# Side-chain replacements in a nanobody against ATP:cob(I)alamin adenosyltransferase

The target is ATP:cob(I)alamin adenosyltransferase from Pseudomonadota.

Target sequence: MHIDTRQFPLVWMSASGASNWESEFNKLLLQGERFVLLTREIPARDKESDNASRKQLALWLKVNRDQLKHVCAGSIVVVGSQAIALPLQAVLGPLSKAFGYPIRAVAERHLDAEISSLLKRRLD

Starting nanobody, numbered sequentially rather than by an antibody scheme: QLQLVESGGGLVQAGGSLRLSCTASGSADLIGWFRQGPGKEREFVAVIIVSTGKTYYVDSVKGRFTISRDNAKNTLYLQMNSLKSEDTAVYYCAAIRVDILLTIYWGKGTRVTVSS

In silico complex, binder last:
């Protein structure tokens, strides 16, 4: 798993690549500045690697979820089309309440607007 | 480990029926079917919320397709009746986890061809 903070407050996560993602994530929490988590659909070749990384992330989340809720303005998965995004968004509403921040699915062309919406909402 | 294996695709005449299966090992919050027709983008077909069993369908398949799950076998089904040529697509089983962010896991797909 790889976490990319070079475009902060946009924080990109990917399943591919070896990295010190836990150390980078811990630095984000210590900084205390609000950010948006971003991911893309997982390519078939990265599926096995992502599954192992998801287990490690779940363990990290167990320890850090309360602090994450304070700084995370929301999470967005970028999907291939609105024909995926819109129906998923309608189903995800009840599930996102359990996490303490919005969870969104959007097509690429709507990404910038959704990022702006999440960051503005949490700043208020 | 989350693994998804589809089966049951094939060639069928318009008005016919076909049943797709997907074995889905591992946990997910949503499990469902998506499809990609020739020259088209992948689109939603149907989903089950695992915790409640509630189902959702795209309007174009309502009344014709039925999604169901056998929890004992960890198997997801899509019963497709009254098939039309526009239903021709590769059908993907998908699992969706919602834990820190939303993640979609795709199967390899099974091809359905509806001939006139």
């Amino acid at each position: 798993m790889h976490i990319d903070t070079r475009q902060f407050p946009l924080v990109w996560m990917s399943a591919s690549g070896a990295s010190n993602w836990e150390s980078e994530f811990n630095k984000l929490l210590l900084q205390g500045e609000r950010f948006v988590l971003l991911t893309r659909e997982i390519p078939a070749r990265d599926k096995e690697s992502d599954n192992a990384s998801r287990k490690q992330l779940a363990l990290w989340l167990k320890v850090n979820r309360d602090q994450l809720k304070h700084v995370c303005a929301g999470s967005i998965v970028v999907v291939g089309s609105q024909a995926i995004a819109l129906p998923l968004q309608a189903v995800l509403g009840p599930l996102s309440k359990a996490f303490g921040y919005p969870i969104r699915a959007v097509a690429e062309r709507h990404l910038d607007a959704e990022i702006s919406s999440l960051l503005k909402r949490r700043l208020d | 480990q989350l693994q998804l294996v589809e089966s049951g695709g094939g060639l069928v005449q318009a008005g016919g029926s076909l049943r797709l299966s997907c074995t889905a090992s591992g946990s997910a919050d949503l499990i469902g079917w998506f499809r990609q027709g020739p020259g088209k983008e992948r689109e939603f077909v149907a989903v089950i919320i695992v915790s409640t069993g509630k189902t959702y369908y795209v309007d174009s398949v309502k009344g014709r397709f039925t999604i169901s799950r056998d929890n004992a076998k960890n198997t997801l089904y899509l019963q497709m009746n009254s098939l039309k040529s526009e239903d021709t697509a590769v059908y993907y089983c998908a699992a969706i986890r919602v834990d820190i962010l939303l993640t979609i896991y795709w199967g390899k797909g099974t091809r359905v061809t509806v001939s006139s």

All structures and outcomes below are predictions from a structural model and have not been verified by experiment.

Round 1. D99N removes the charge from binder Asp99, which forms a salt bridge with target Arg54. The variant ranks about the same, and the starting sequence remains the working design. Asn99 only grazes the target, but a new backbone hydrogen bond from binder Leu101 to Arg54 may offset the lost bridge.

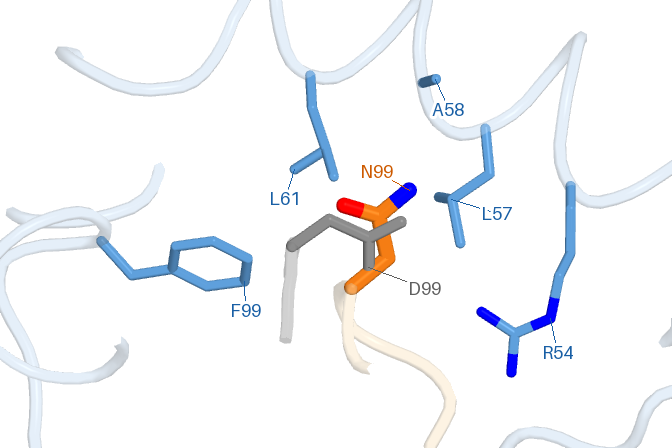
D99N, with the old side chain gray, the new one orange, and target Arg54, Leu57, Ala58, Leu61 and Phe99 blue. In every panel, a dashed line is a polar contact in that particular model; the text counts only contacts that most of the models share.

Round 2. L30V/V47D shortens binder Leu30, which rests on target Val91 and Leu95, and puts a charge at binder Val47, which brushes Val91. The calculation disfavors the pair. Val30 no longer reaches Leu95, and Asp47 makes only a glancing contact with target Pro87. Either lost packing or a carboxylate beside this nonpolar helix could be responsible.

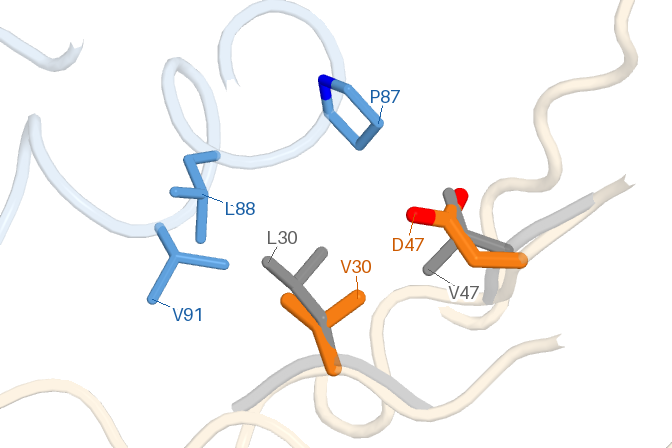
L30V/V47D near target Pro87, Leu88 and Val91, with the old binder laid onto the new pose.

Round 3. L30F/I100Q enlarges binder Leu30, beside target Val91 and Leu95, and makes binder Ile100 polar. That isoleucine sits among target Phe25, Leu37, Leu57, Leu61 and Leu68. The predicted effect is strongly negative. The model finds no reliable arrangement of the complex, so new contacts cannot be read. Burying an amide in a hydrophobic pocket is a plausible cost, as is crowding by Phe30.

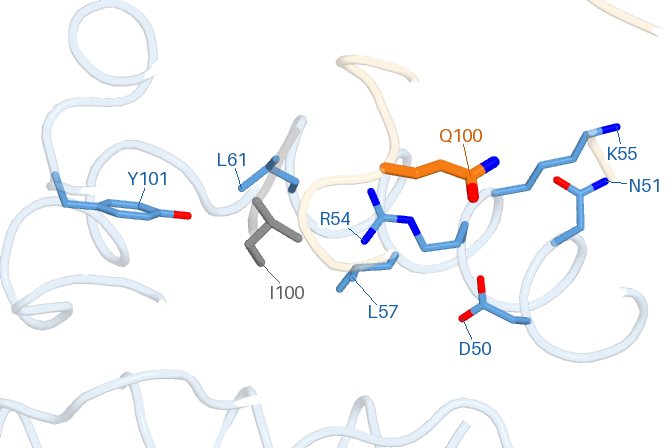
I100Q laid onto the earlier design's pose, near target Arg54, Leu57, Leu61 and Tyr101.

Round 4. L102T replaces binder Leu102, which touches target Val77, Leu92 and Ile103. The replacement is predicted to stabilize the complex and enters the working design. Thr102 keeps Val77 and Leu92 but releases Ile103. Binder Ile100 now reaches target Trp60, and binder Tyr105 hydrogen-bonds to target Arg54. The smaller side chain may let the surrounding loop settle more comfortably.

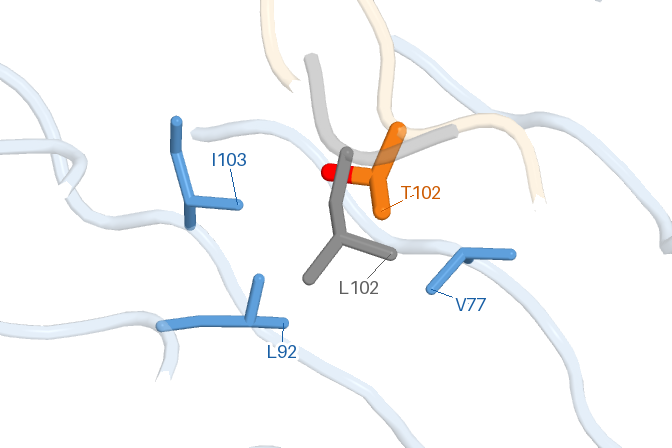
L102T beside target Val77, Leu92 and Ile103.

Round 5. T102W/I104L alters binder Thr102, which contacts target Val77 and Leu92, and binder Ile104, which lies loosely near target Glu41, Ile42 and Val77. The variant ranks worse. Trp102 adds contacts with target Ser75, Ile103 and Arg104, and Leu104 forms a main-chain hydrogen bond with Ile42. However, binder Phe44 loses its main-chain bond to target Ala83. Accommodating the large ring may disturb distant contacts, although the two replacements cannot be separated.

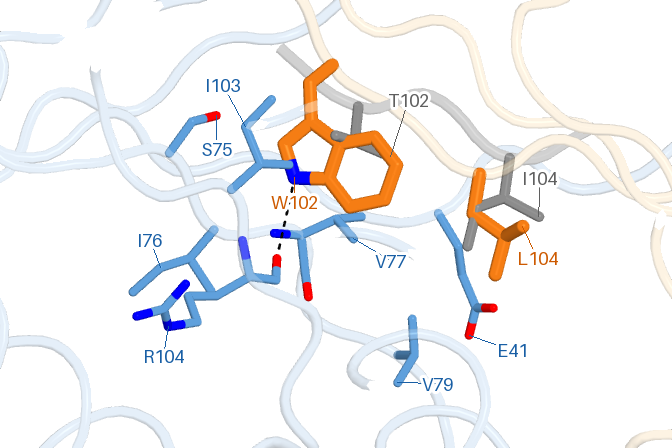
T102W/I104L among target Glu41, Ser75, Val77, Ile103 and Arg104.

Round 6. L30I/T102L changes the branching of binder Leu30, on target Val91 and Leu95, and restores leucine in place of binder Thr102, on target Val77 and Leu92. This is expected to be a weaker binder. Ile30 keeps both partners, while Leu102 regains target Ile103 and the neighboring contacts gained in round 4 disappear. Given that round, the reversion is the likelier cause.

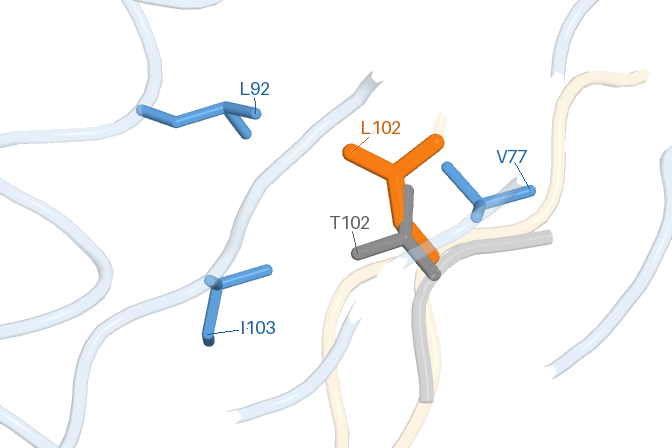
T102L beside target Val77, Leu92 and Ile103.

Round 7. Y105E puts glutamate in place of binder Tyr105, a hydrogen-bond partner of target Arg54. The predicted effect is neutral, and tyrosine stays. Glu105 finds no lasting partner, while binder Val98 gains contact with target Leu92. An acid placed near an arginine does not necessarily form a salt bridge.

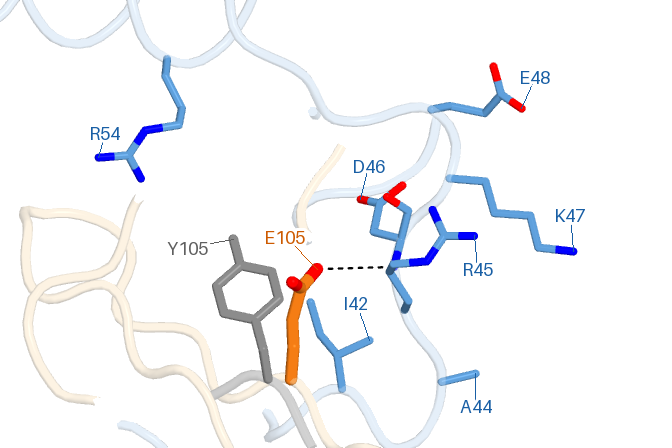
Y105E near target Ile42, Ala44, Lys47 and Arg54.

Round 8. I100F enlarges binder Ile100, now surrounded by target Phe25, Leu57, Trp60, Leu61 and Leu68. The calculation shows no clear preference, so isoleucine is retained. Phe100 contacts target Leu37, Leu61, Leu68 and Tyr101, but binder Asp99 and Tyr105 lose their polar links to target Arg54. The pocket seems to accept a ring, with gains and losses roughly balancing.

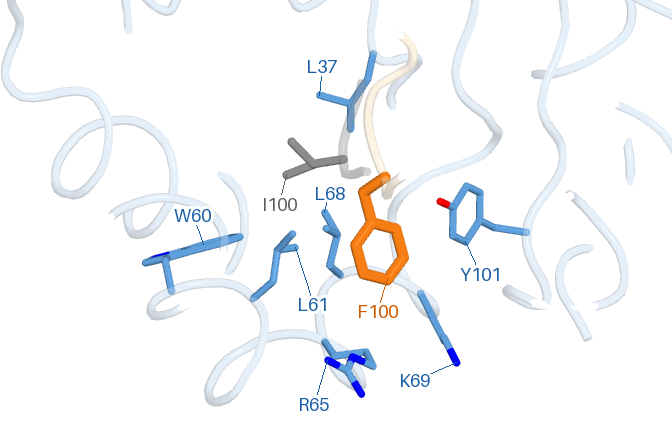
I100F among target Leu37, Trp60, Leu61, Leu68 and Tyr101.

Round 9. L30T places a small polar residue where binder Leu30 covers target Val91 and Leu95. It is predicted to destabilize the complex greatly. Thr30 reaches only Val91, binder Val47 and Ile49 lose their hold on that residue, and binder Phe44 loses its bond to target Ala83. A full-sized aliphatic side chain here probably helps seat the nanobody along the helix.

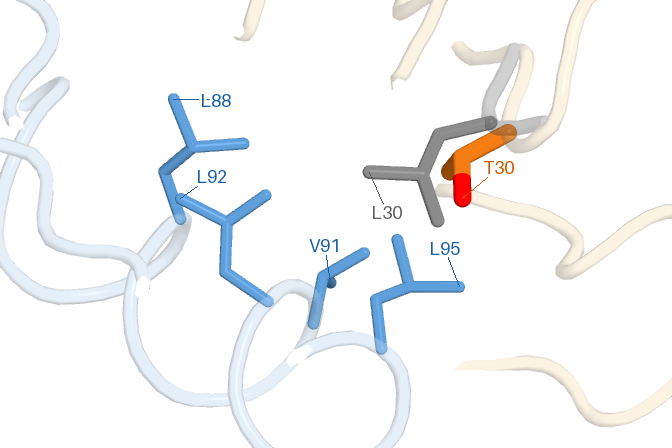
L30T beside target Leu88, Val91, Leu92 and Leu95.

Round 10. L101F introduces a ring at binder Leu101, which touches target Met13 and Thr39. The calculation favors it, and it joins L102T in the working design. Phe101 keeps both partners and extends to target Met1, Arg54 and Leu57, while binder Arg97 gains a salt bridge with target Asp50. The broad aromatic face probably fills the space between the target's strands and helix more completely.

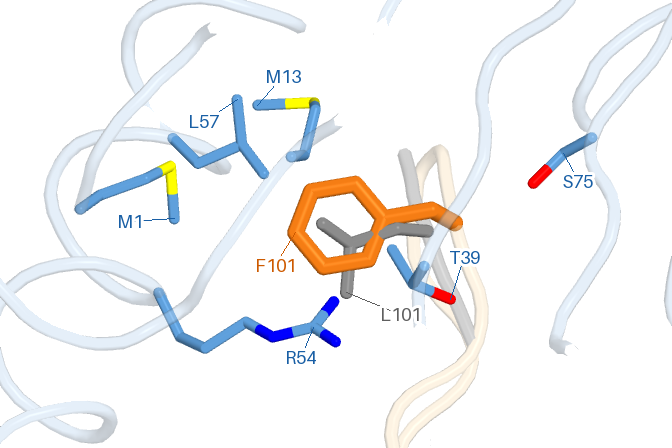
L101F among target Met1, Met13, Thr39, Arg54 and Leu57.

Round 11. V98A trims binder Val98, which lies against target Leu92 and Phe99. The variant ranks far worse. Ala98 touches only target Leu95, and binder Thr102 also parts from Leu92. A methyl group is probably too small to cover this hydrophobic patch.

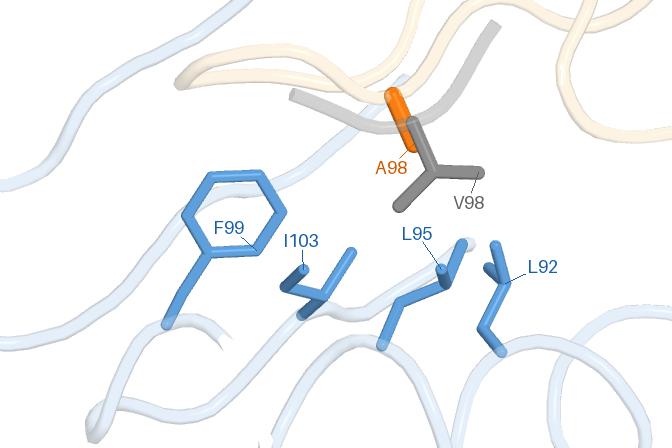
V98A near target Leu92, Leu95, Phe99 and Ile103.

Round 12. V98A/Y105D again trims binder Val98, on target Leu92 and Phe99, and also replaces binder Tyr105, which now contacts target Ile42 and Lys47 and hydrogen-bonds to target Asp50. The predicted effect is negative. Both new side chains merely skim the target, and binder Ile96 loses target Leu88, so poorer packing is a likely cause. The contacts do not explain why the pair fares less badly than V98A alone.

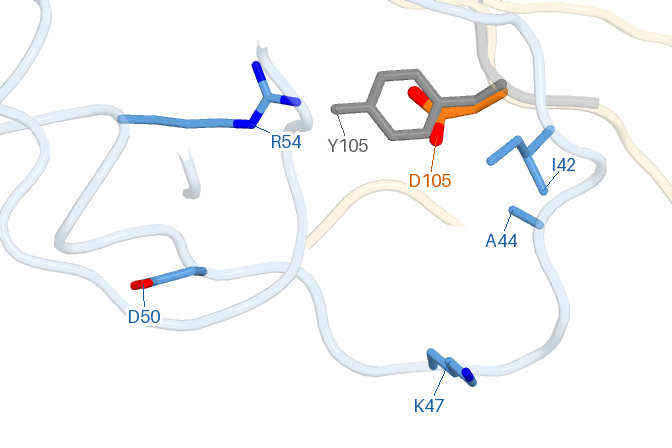
Y105D near target Ile42, Ala44, Lys47, Asp50 and Arg54.

Round 13. T102K puts a long, charged side chain at binder Thr102, which touches target Val77 and Leu92 and bonds through its backbone to target Thr39. The calculation strongly disfavors it. Lys102 forms a salt bridge with target Glu41, but the nanobody shifts, and its own Glu41 and Arg42 lose target Ser81. The lysine apparently cannot fit this small nonpolar site and finds a partner at the expense of other contacts.

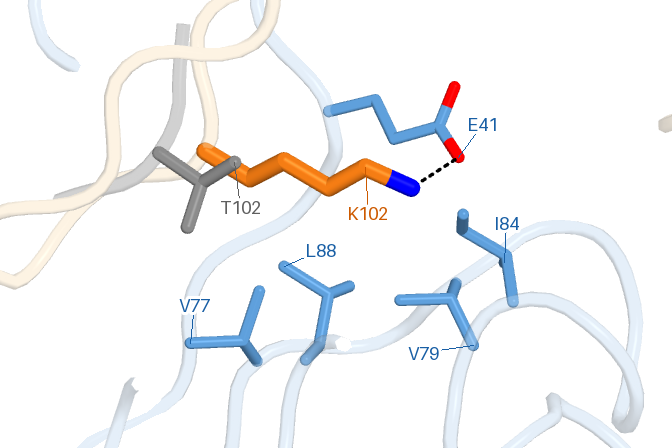
T102K near target Glu41, Val77 and Leu88, with the old binder laid onto the new pose.

Round 14. I104V shortens binder Ile104, which now touches target Val77 and shares a main-chain hydrogen bond with target Ile42. A weaker binder is expected. Val104 keeps that bond, adds another to target Ala44 and touches target Glu41, but leaves Val77. Binder Val47 and Ile96 also lose target Val91 and Leu88, respectively. The lost hydrophobic packing seems to outweigh the added bond.

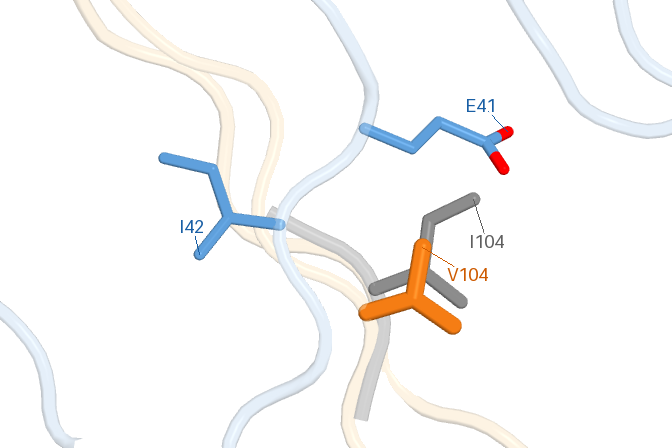
I104V beside target Glu41 and Ile42, with the old binder laid onto the new pose.

Round 15. F101E substitutes an acid for binder Phe101, which sits among target Met1, Met13, Thr39, Arg54 and Leu57. The replacement is predicted to destabilize the complex. The nanobody docks differently, with Glu101 touching target Ala15 and Ile42 and hydrogen-bonding to the Ala15 backbone. The largely nonpolar site probably cannot repay the cost of stripping water from a carboxylate.

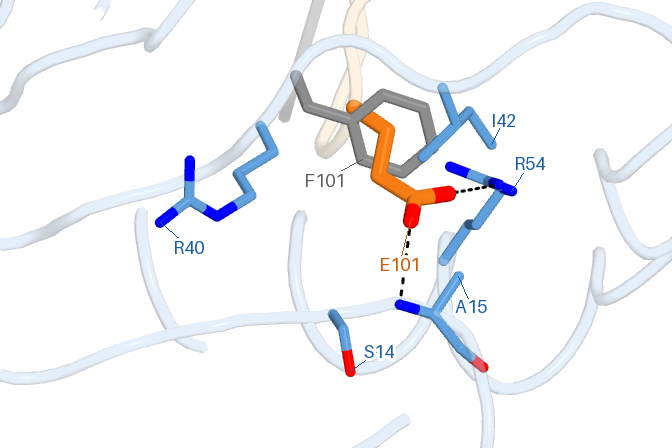
F101E near target Ala15 and Ile42, with the old binder laid onto the new pose.

Round 16. T102L restores leucine, this time alongside binder Phe101, where Thr102 contacts target Val77 and Leu92. The variant ranks worse. Leu102 keeps the backbone bond to target Thr39 and adds target Ile103, but Phe101 loses target Met1 and binder Ile104 loses Val77. Extra bulk here again appears to cost the neighboring residues their contacts.

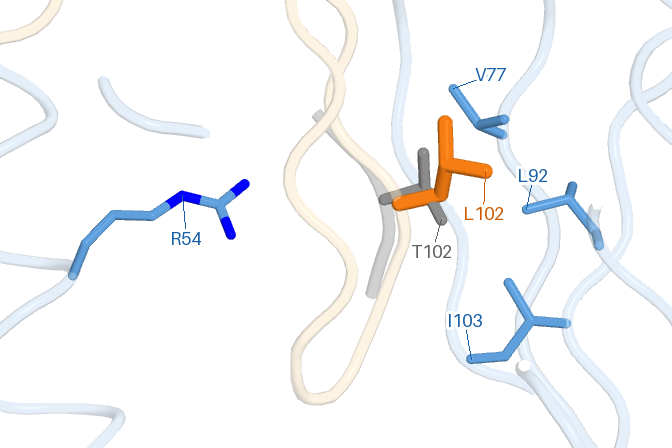
T102L with target Arg54, Val77, Leu92 and Ile103.

Round 17. D29N/I100P neutralizes binder Asp29, which has no lasting target partner, and replaces binder Ile100, which contacts target Phe25, Leu57, Leu61 and Leu68. The predicted effect is positive, and both replacements enter the working design. Asn29 only brushes target Phe99. Pro100 retains Phe25, Leu57, Leu61 and a backbone bond to target Ser75, while binder Asp99 gains a salt bridge with target Arg65 and a hydrogen bond to target Tyr101. Proline may hold the loop in a suitable shape, but its contribution cannot be separated from that of D29N.

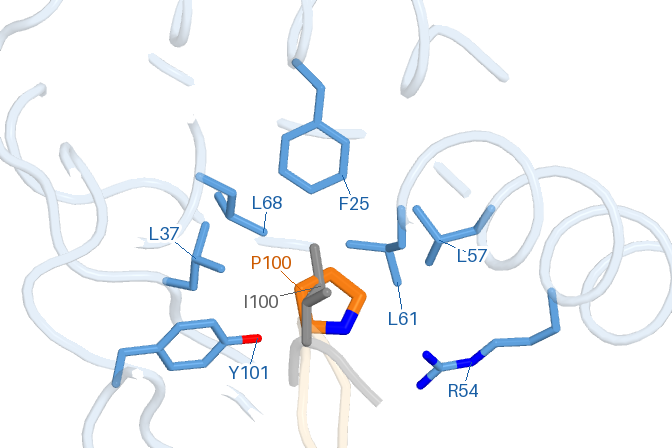
I100P among target Phe25, Leu57, Leu61, Leu68 and Tyr101.

Round 18. L30I exchanges binder Leu30, on target Val91 and Leu95, for its isomer. The ranking is essentially unchanged, and leucine stays. Ile30 holds both partners, suggesting that size and hydrophobicity matter more here than branching.

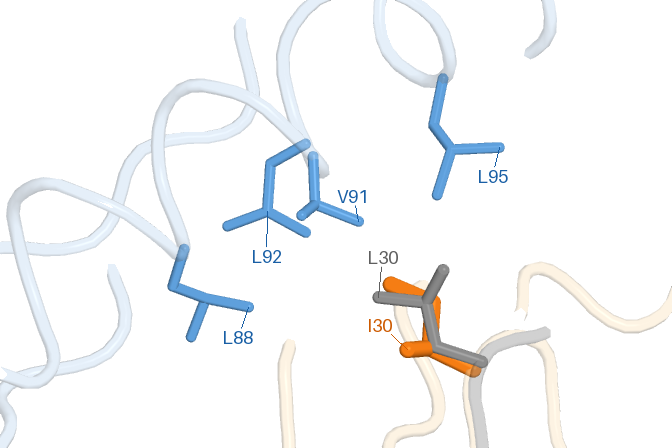
L30I beside target Leu88, Val91, Leu92 and Leu95.

Round 19. P100V/F101L replaces binder Pro100, on target Phe25, Leu57 and Leu61, and binder Phe101, now enclosed by target Met1, Ile3, Trp12, Met13, Phe25, Leu37 and Leu38. The pair is disfavored by the calculation and is not kept. Both new residues contact target Arg54, and Leu101 keeps only Met1 of the ring's partners. The nanobody shifts, separating its Arg42 from target Ser81 and Ile84. The loop probably sits less deeply, through either replacement or both.

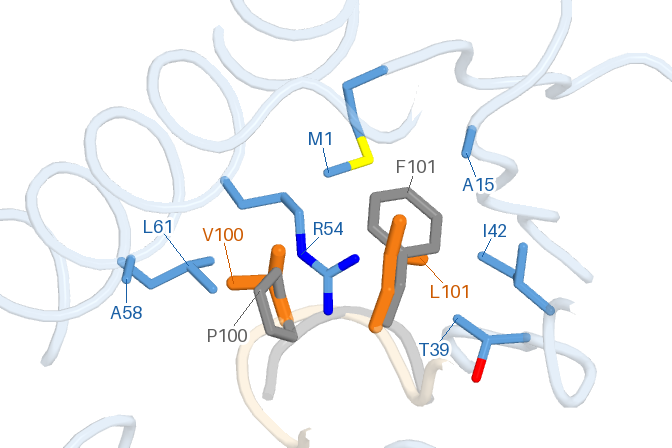
P100V/F101L near target Met1, Thr39, Ile42 and Arg54, with the old binder laid onto the new pose.

The best design overall carries D29N/I100P/L101F/L102T. It ranks far better than the starting nanobody, and its interface is predicted with confidence.

Final sequence: QLQLVESGGGLVQAGGSLRLSCTASGSANLIGWFRQGPGKEREFVAVIIVSTGKTYYVDSVKGRFTISRDNAKNTLYLQMNSLKSEDTAVYYCAAIRVDPFTTIYWGKGTRVTVSS

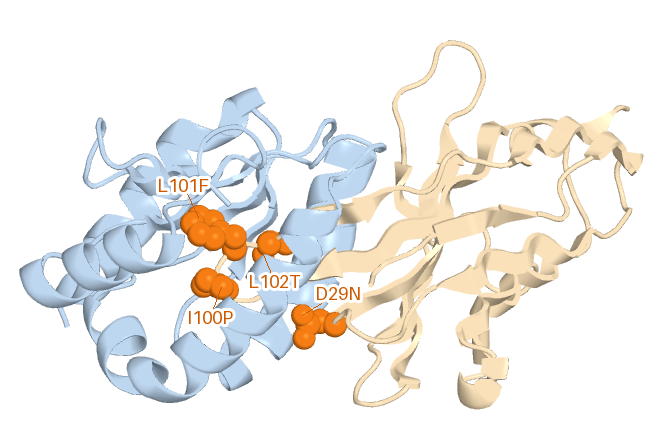
The final complex, with the target pale blue, the binder pale orange and the side chains that differ from the start as orange spheres.

Against this target, the predictions favor a closely fitted, mostly hydrophobic loop at binder positions 98 to 104. Position 98 prefers valine to alanine against target Phe99. Position 100 suits a nonpolar residue near target Phe25, Leu57 and Leu61: isoleucine and phenylalanine are comparable, and proline is favored when introduced with Asn29. Position 101 does best with phenylalanine against target Met1 and Met13, position 102 with a compact threonine beside target Val77, and position 104 with isoleucine rather than valine.

The other main contact region is the helical stretch from target Ala83 to Leu95. Here the predictions favor leucine or isoleucine at binder position 30, spanning target Val91 and Leu95. Binder Phe44, Val47, Ile49 and Ile96 support this surface, and binder Arg42 holds target Ser81 and Ile84.

The predictions argue against shrinking the hydrophobic side chains at binder positions 30, 98 and 104, enlarging position 102, or introducing glutamate at 101 or lysine at 102. Individual polar links to target Arg54 appear replaceable, and a new salt bridge or hydrogen bond is unlikely to pay if it displaces the surrounding hydrophobic packing.